User: The target is a DUF1569 domain-containing protein from Seonamhaeicola: MKSLFESEALEEVLLRINKLKSSSKPKWGSMNASQMVKHCHGPIEVAMGTKQLDANIGFMKKLVFRLFKSALYNDRSYKQGIPTAPEYVVRDTPVFKTEKDQLITLVKAFNGLKDKKEWNTHPLFGKLTAEQWAKSQYKHLDHHLRQFGV

The starting design is a 94-residue minibinder: GEEEDEEFSEEEIEEAKKEFEEEMEEDGFNLDSVFDSPEERDKALTDLVKAALRYRRGESPKFEREAAEALIAFLNSFTPAARERFVRSMFSFV

In silico complex, binder last:
Amino acid sequence: MKSLFESEALEEVLLRINKLKSSSKPKWGSMNASQMVKHCHGPIEVAMGTKQLDANIGFMKKLVFRLFKSALYNDRSYKQGIPTAPEYVVRDTPVFKTEKDQLITLVKAFNGLKDKKEWNTHPLFGKLTAEQWAKSQYKHLDHHLRQFGV
Amino acid sequence: GEEEDEEFSEEEIEEAKKEFEEEMEEDGFNLDSVFDSPEERDKALTDLVKAALRYRRGESPKFEREAAEALIAFLNSFTPAARERFVRSMFSFV
Repeated sequence: MKSLFESEALEEVLLRINKLKSSSKPKWGSMNASQMVKHCHGPIEVAMGTKQLDANIGFMKKLVFRLFKSALYNDRSYKQGIPTAPEYVVRDTPVFKTEKDQLITLVKAFNGLKDKKEWNTHPLFGKLTAEQWAKSQYKHLDHHLRQFGV
Repeated sequence: GEEEDEEFSEEEIEEAKKEFEEEMEEDGFNLDSVFDSPEERDKALTDLVKAALRYRRGESPKFEREAAEALIAFLNSFTPAARERFVRSMFSFV
């Protein structure tokens, strides 16, 4: 899996984001382009510690999330139409340009953390290394960019 | 064998199985609908629950691998359609 700390991966993701238009159509799922761009803020904000997820779930679900931690950063693509966390659901109609500019800002800010020594524990999946965080961000962005044909 | 019988009581195993079934039902997932036989369901669920209880008792790399193997075997007992529903149910927070 590419890492969002790599300059080539950063440049690739930024070029792909810049290809998005407000009229871009999804290949699967029900989000429009503005909603998808806003949705992509959430996982970056969790990684940076500016957004919280509710981890009040049963023991068996905690075990499943912990054992599937590698799914965040392995080479296996996410399946199409996987549900998202409630905190990532976009219910309104966001302004495309505003949310796209903010996504570009968040992606660049995340890349700027490549030398960060201490990383938060993921509330569902447990402890991640810096590299596992960076791979997880690339994987999530790549999934949604592919969803919109970019 | 007999040492495994003393590792966890039948009551502990049945309670953990019930707990797992209740968690899955809360997500709208019924385990009875995804197995070809009650015997296969009971074996797969028992193996998973035992591995989960070992992991909860002591979070070691060994027990983590055993729990992961048991979960993979559990999911491999599913039809492809049922496996997809399970993944959708469990990753609603990704």

What is the site like?

Reply: The target offers a largely hydrophobic helical stretch from Phe59 to Leu72, which includes the positively charged Lys61 and Arg66. Nearby lie a loop from Tyr78 to Ala85 and another bearing Leu124 and Phe125. All structures and binding outcomes here are computed, not measured. Each round is compared with the incumbent, the best design so far.

User: Take glutamine in place of the binder's Arg88, in helix 4, and valine in place of Phe93, in its tail loop. Is the predicted effect on affinity positive, negative, or null?

Reply: The starting design cannot be placed reliably on the target, so its contacts are unknown. The effect is about null, and it stays the incumbent. Gln88 grazes target Lys79 and Ile82, while Val93 rests against Phe65, Ala85, Leu124 and Phe125, with no evident net benefit.

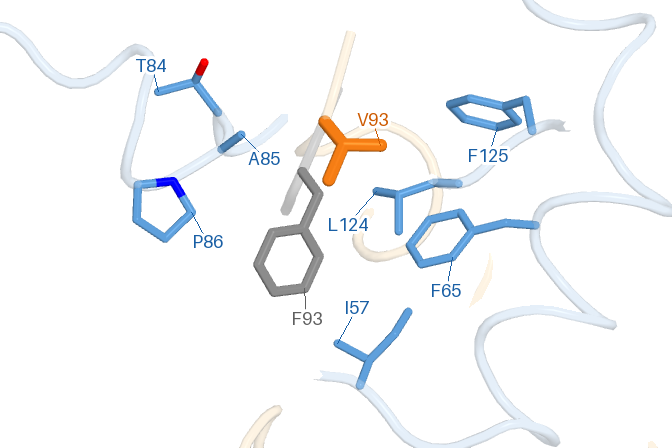
Valine (orange) in place of Phe93 (gray), with target residues including Phe65, Ala85, Leu124 and Phe125 in blue. Here and below, any dashes link polar atoms that lie close in one sampled model; the text follows the consensus of the predictions, so the two can differ.

User: Does predicted binding survive glutamine in place of the tail's Phe91 intact?

Reply: Yes, intact, but with no gain to keep. Gln91 lies against target Tyr78 and Ile82 and hydrogen-bonds to the backbone of Lys79.

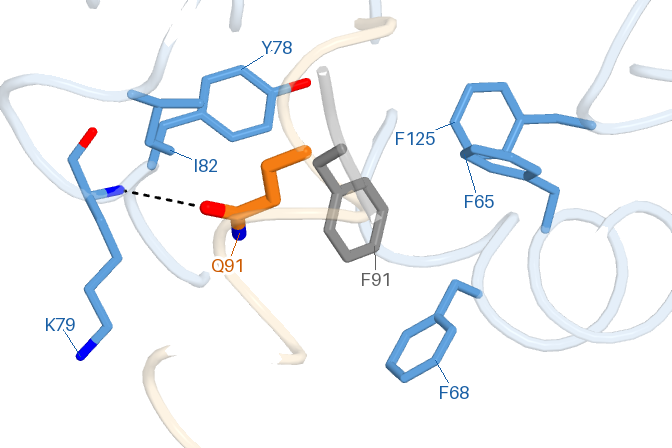
Glutamine in place of Phe91, with target Tyr78, Lys79 and Ile82.

User: Is modelled binding better with aspartate in place of Glu23 in helix 1 and phenylalanine in place of Leu71 in helix 3, or not?

Reply: Not better; about unchanged. With the shorter acid and bulkier hydrophobe, the binder's placement remains uncertain, and neither is kept.

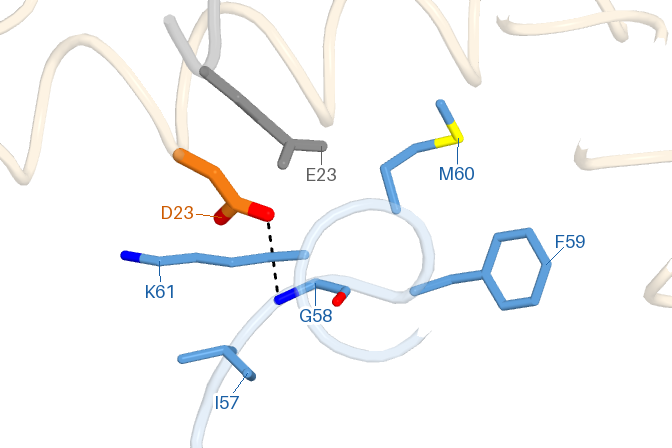
Aspartate in place of Glu23, with target Ile57 through Lys61.

User: What is the expected effect of aspartate in place of Glu59, in the loop before helix 3, and glutamate in place of Ala68, within that helix?

Reply: Essentially null. There is still no trustworthy arrangement from which to read contacts.

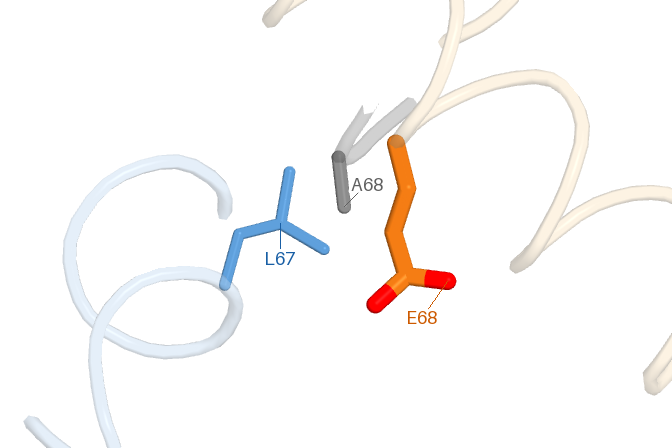
Glutamate in place of Ala68, with target Leu67.

User: Does binding hold up with aspartate in place of Glu64 in helix 3?

Reply: No, it is predicted to weaken. Aspartate has less reach and suits helices less well, but neither design docks reliably, so contacts cannot explain the loss.

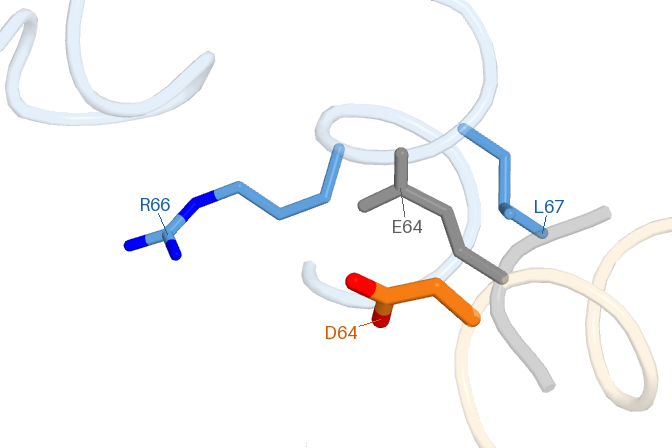
Aspartate in place of Glu64, with target Arg66 and Leu67.

User: Is predicted binding better with leucine in place of the tail's Phe91, or not?

Reply: Better, yes, and this becomes the incumbent. The binder now has a credible pose, with Leu91 against target Val64, Phe65 and Phe68. Leucine probably fits this hydrophobic patch better than either a bulky ring or polar glutamine.

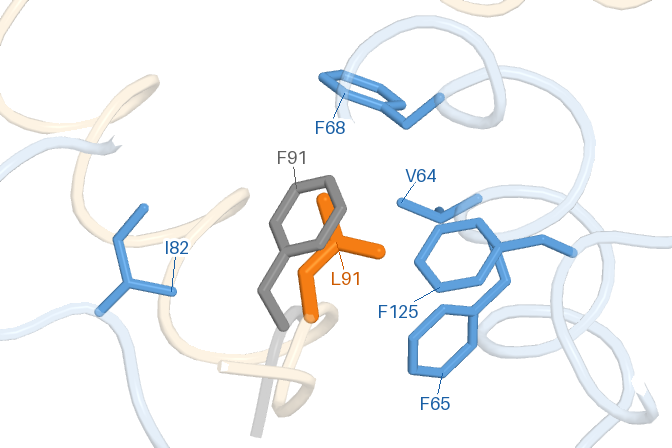
Leucine in place of Phe91, with target Val64, Phe65 and Phe68.

User: Met90 in helix 4 touches target Met60, Lys61 and Val64. Is the effect of glutamate in place of Met90 positive, negative, or null?

Reply: Negative, by prediction, so methionine stays. Glu90 forms a salt bridge with target Lys61, and binder Val49 and Ala52 reach Met60. An exposed charge pair apparently does not repay the loss of methionine's nonpolar packing.

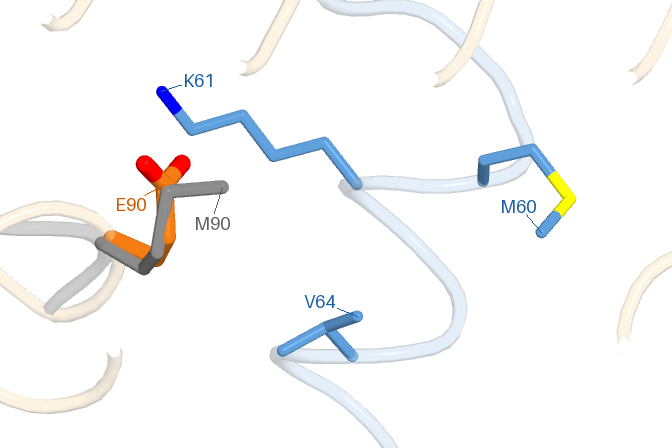
Glutamate in place of Met90, with target Met60, Lys61 and Val64.

User: Leu91 sits on target Val64, Phe65 and Phe68. Does binding survive glutamate in its place intact?

Reply: No, modelled binding weakens. The pose shifts, Glu91 lies against target Tyr78 and Ile82, and binder Ala68 loses target Leu67. The cost of burying a charge likely keeps glutamate out of leucine's patch.

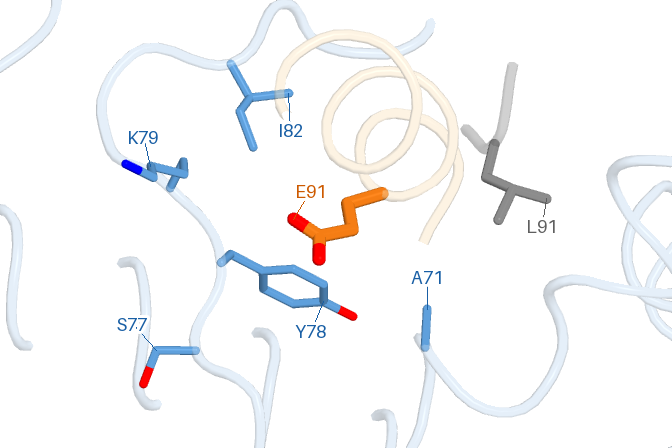
Glutamate in place of Leu91, with the old binder overlaid on the new pose near target Tyr78 and Ile82.

User: The tail's Phe93 touches target Phe65, Leu72, Tyr78 and Phe125, and shares a backbone hydrogen bond with Pro83. Is binding better with proline in place of Phe93?

Reply: No, it is predicted to be worse, and the binder's placement becomes uncertain again. Proline lacks a backbone NH and constrains the chain, so it may disrupt both the pairing and the packing.

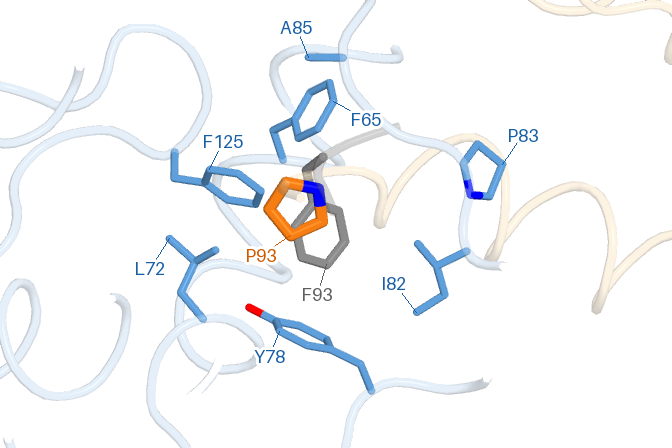
Proline in place of Phe93, with target Phe65, Tyr78, Pro83 and Phe125.

User: Neighbouring Ser92 touches target Pro83 and pairs with the backbone of Ala85. What effect does tyrosine in place of Ser92 have on predicted affinity?

Reply: A large positive one, giving a new incumbent. Tyr92 spreads across target Phe65, Pro83, Thr84, Ala85, Pro86 and Leu124, probably covering surface that serine is too small to reach. Binder Leu71 and Leu75 also gain target Phe68, although Met90 loses Met60 and Val64.

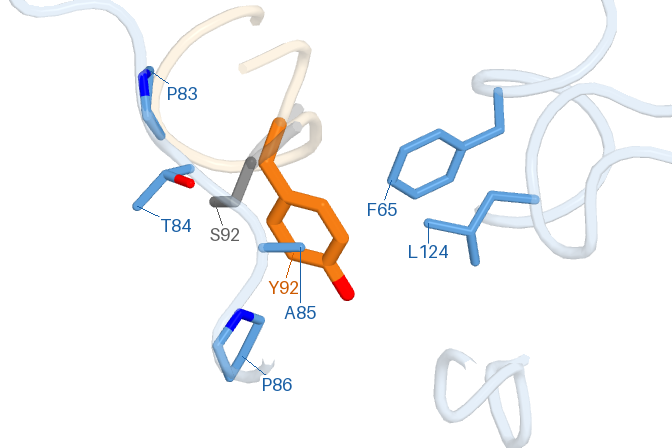
Tyrosine in place of Ser92, with target Phe65, Pro83, Pro86 and Leu124.

User: Leu48 in helix 2 touches target Met60, and Phe86 in helix 4 touches Val64. Does binding withstand isoleucine in place of Leu48 and leucine in place of Phe86?

Reply: No, it weakens sharply in the prediction. Ile48 still meets Met60, but Leu86 has no lasting contact, and binder Leu71 and Leu75 lose target Phe68. Removing the ring may loosen this cluster, though isoleucine's poorer fit to helices could also matter. Neither substitution is tested alone.

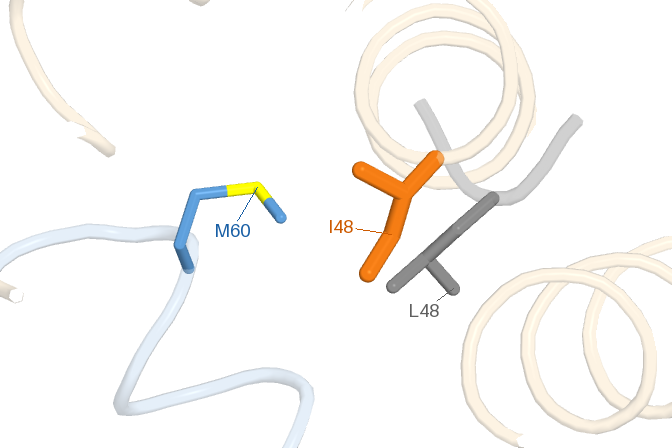
Isoleucine in place of Leu48, with target Met60.

User: Binder Phe93 now touches target Phe68, Ala71, Tyr78, Ile82 and Phe125. Is computed binding better with leucine in its place, or not?

Reply: Not better; about the same, so phenylalanine stays. Leu93 keeps Tyr78, Ile82, Phe125 and the backbone bond to Pro83, suggesting that a sizeable hydrophobe suffices without being aromatic.

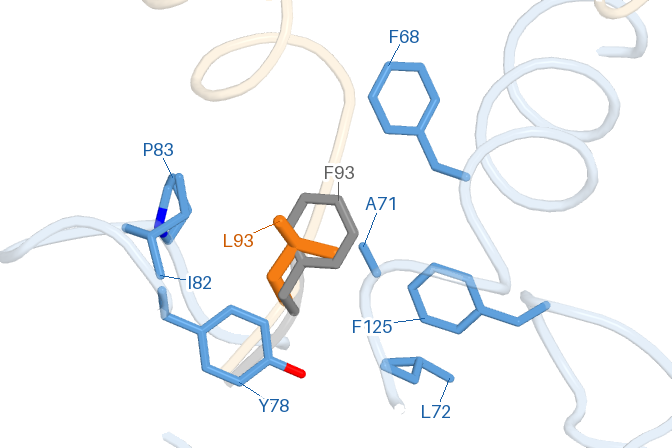
Leucine in place of Phe93, with target Tyr78, Ile82, Pro83 and Phe125.

User: Is histidine in place of Leu91, which still meets target Val64, Phe65 and Phe68, positive, negative, or null for affinity?

Reply: Strongly negative, as modelled. His91 touches target Ile82 instead, and binder Leu75 loses Phe68. Like glutamine and glutamate, histidine seems too polar for the patch leucine occupies.

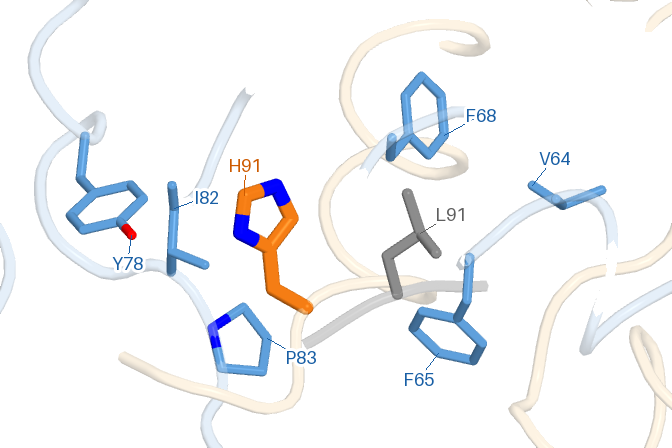
Histidine in place of Leu91, with target Val64, Phe65, Phe68 and Ile82.

User: Binder Glu23 touches target Gly58 and Met60 and hydrogen-bonds to the backbone of Met60 and Lys61, while Ile72 in helix 3 has no consistent contact. Does binding survive arginine in place of each?

Reply: Yes, and it is predicted to improve, so both join the incumbent. Arg23 hydrogen-bonds to the backbone of target Ile57 and lies against Lys61, while binder Glu19 and Val49 gain Met60. Arg72 finds no stable partner. The new contacts may help, as may a more polar surface at position 72, but the credit cannot be divided.

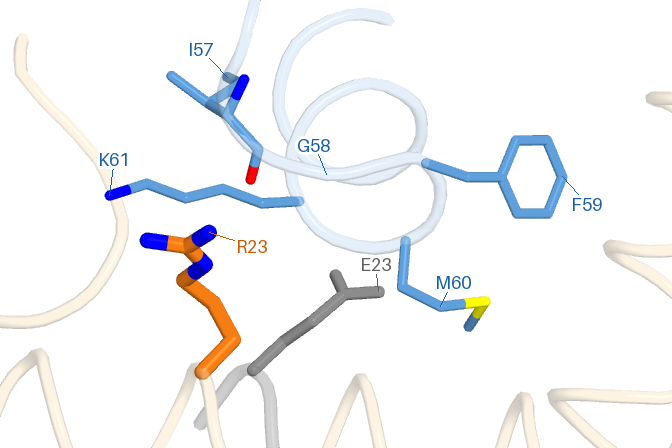
Arginine in place of Glu23, with target Ile57 through Lys61.

User: Tyr55 in helix 2 touches target Leu63 and hydrogen-bonds to Arg66, while binder Ala68 only brushes Leu67. Is binding better with leucine in place of both Tyr55 and Ala68?

Reply: Better, yes, by prediction, and both carry forward. Leu55 meets target Phe59, and Leu68 covers Leu63, Arg66 and Leu67. Binder Leu71 gains Leu63, and Arg72 now reaches Leu67. Together the substitutions plausibly give a snugger fit along the target's hydrophobic helix.

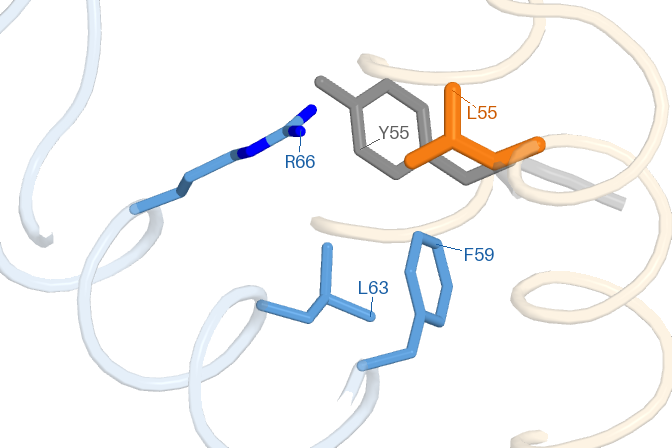
Leucine in place of Tyr55, with target Phe59, Leu63 and Arg66.

User: Asp27 in helix 1 forms a salt bridge with target Lys61. Which way does glutamate in place of Asp27 move expected affinity, if at all?

Reply: Downward. Glu27 keeps no regular contact with the target, and binder Arg23 loses its packing against Ile57. Since the charge is the same, the bridge probably depends on aspartate's shorter geometry.

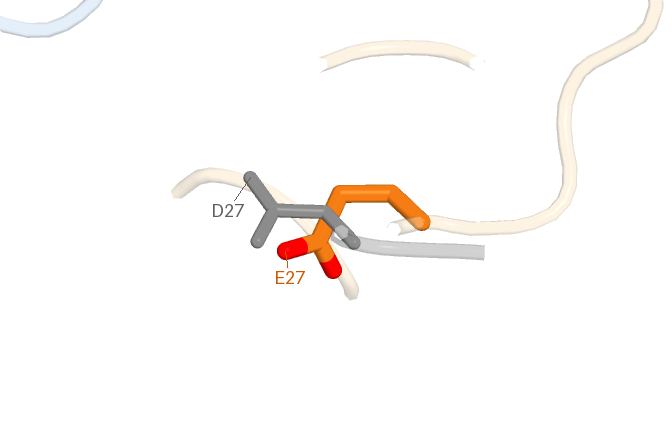
Glutamate in place of Asp27, with the old binder overlaid on the new pose and no target residue near enough to draw.

User: Binder Arg23 touches target Ile57 and Lys61 and bonds to the former's backbone. Does predicted binding survive lysine in place of Arg23 intact?

Reply: Yes, essentially intact, and the incumbent stands. Lys23 keeps only Lys61, so the hydrogen bond to Ile57 appears dispensable.

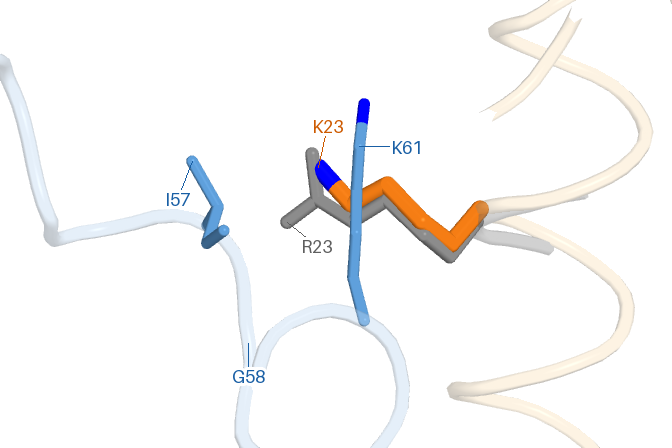
Lysine in place of Arg23, with target Ile57, Gly58 and Lys61.

User: Ala67 in helix 3 touches target Leu63. Is binding better with valine in place of Ala67, or not?

Reply: Not. It is predicted to be far worse. Val67 still meets Leu63, but binder Ala52 and Arg56 lose target Phe59. The branched side chain may crowd a tight spot and disturb the neighbouring helix.

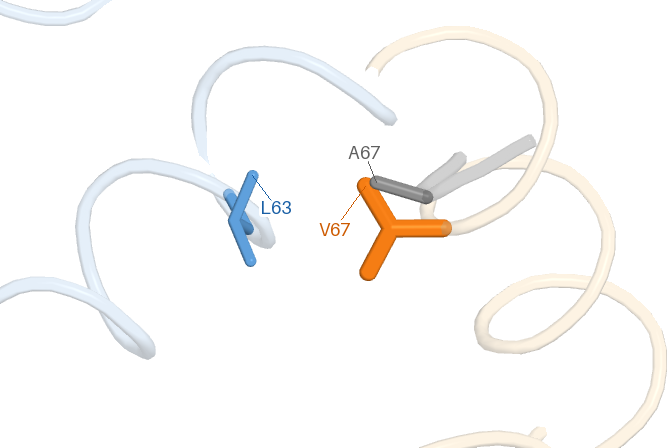
Valine in place of Ala67, with target Leu63.

User: Which design comes out best overall?

Reply: The incumbent carrying Arg23, Leu55, Leu68, Arg72, Leu91 and Tyr92. It has a confidently modelled interface and is predicted to bind far better than the start.

Its sequence is: GEEEDEEFSEEEIEEAKKEFEERMEEDGFNLDSVFDSPEERDKALTDLVKAALRLRRGESPKFEREALEALRAFLNSFTPAARERFVRSMLYFV

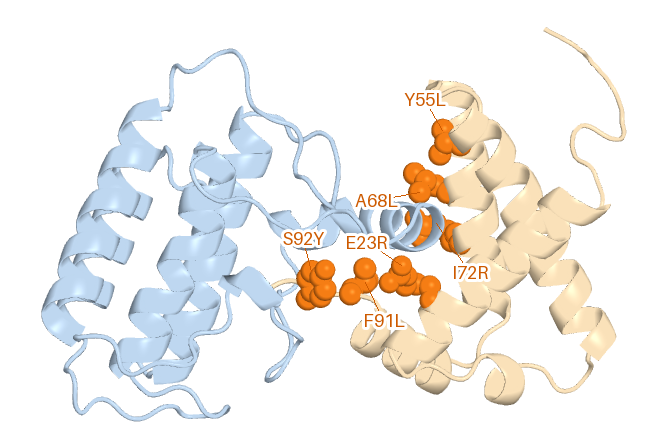
The final complex, with the target pale blue, the binder pale orange and side chains that differ from the start as orange spheres.

User: What does this target want from a binder?

Reply: The predictions favor a hydrophobic tail: leucine at 91 against target Val64, Phe65 and Phe68, tyrosine at 92 across Pro83 to Pro86, and phenylalanine or leucine at 93, its backbone paired with Pro83. Binder Val94, never varied, extends that pairing.

Along the target's helix, they favor leucines at binder positions 55 and 68, and keeping Leu48 and Phe86, each judged only as a pair, with a small alanine at 67. At the edge, they favor aspartate at 27 opposite target Lys61, and arginine or lysine at 23 in company with Arg72.

They argue against polar or charged residues at 91, glutamate at 90, proline at 93 and valine at 67, and against changing the length of the acids at 27 and 64, which in the final model bridge to target Lys61 and Arg66.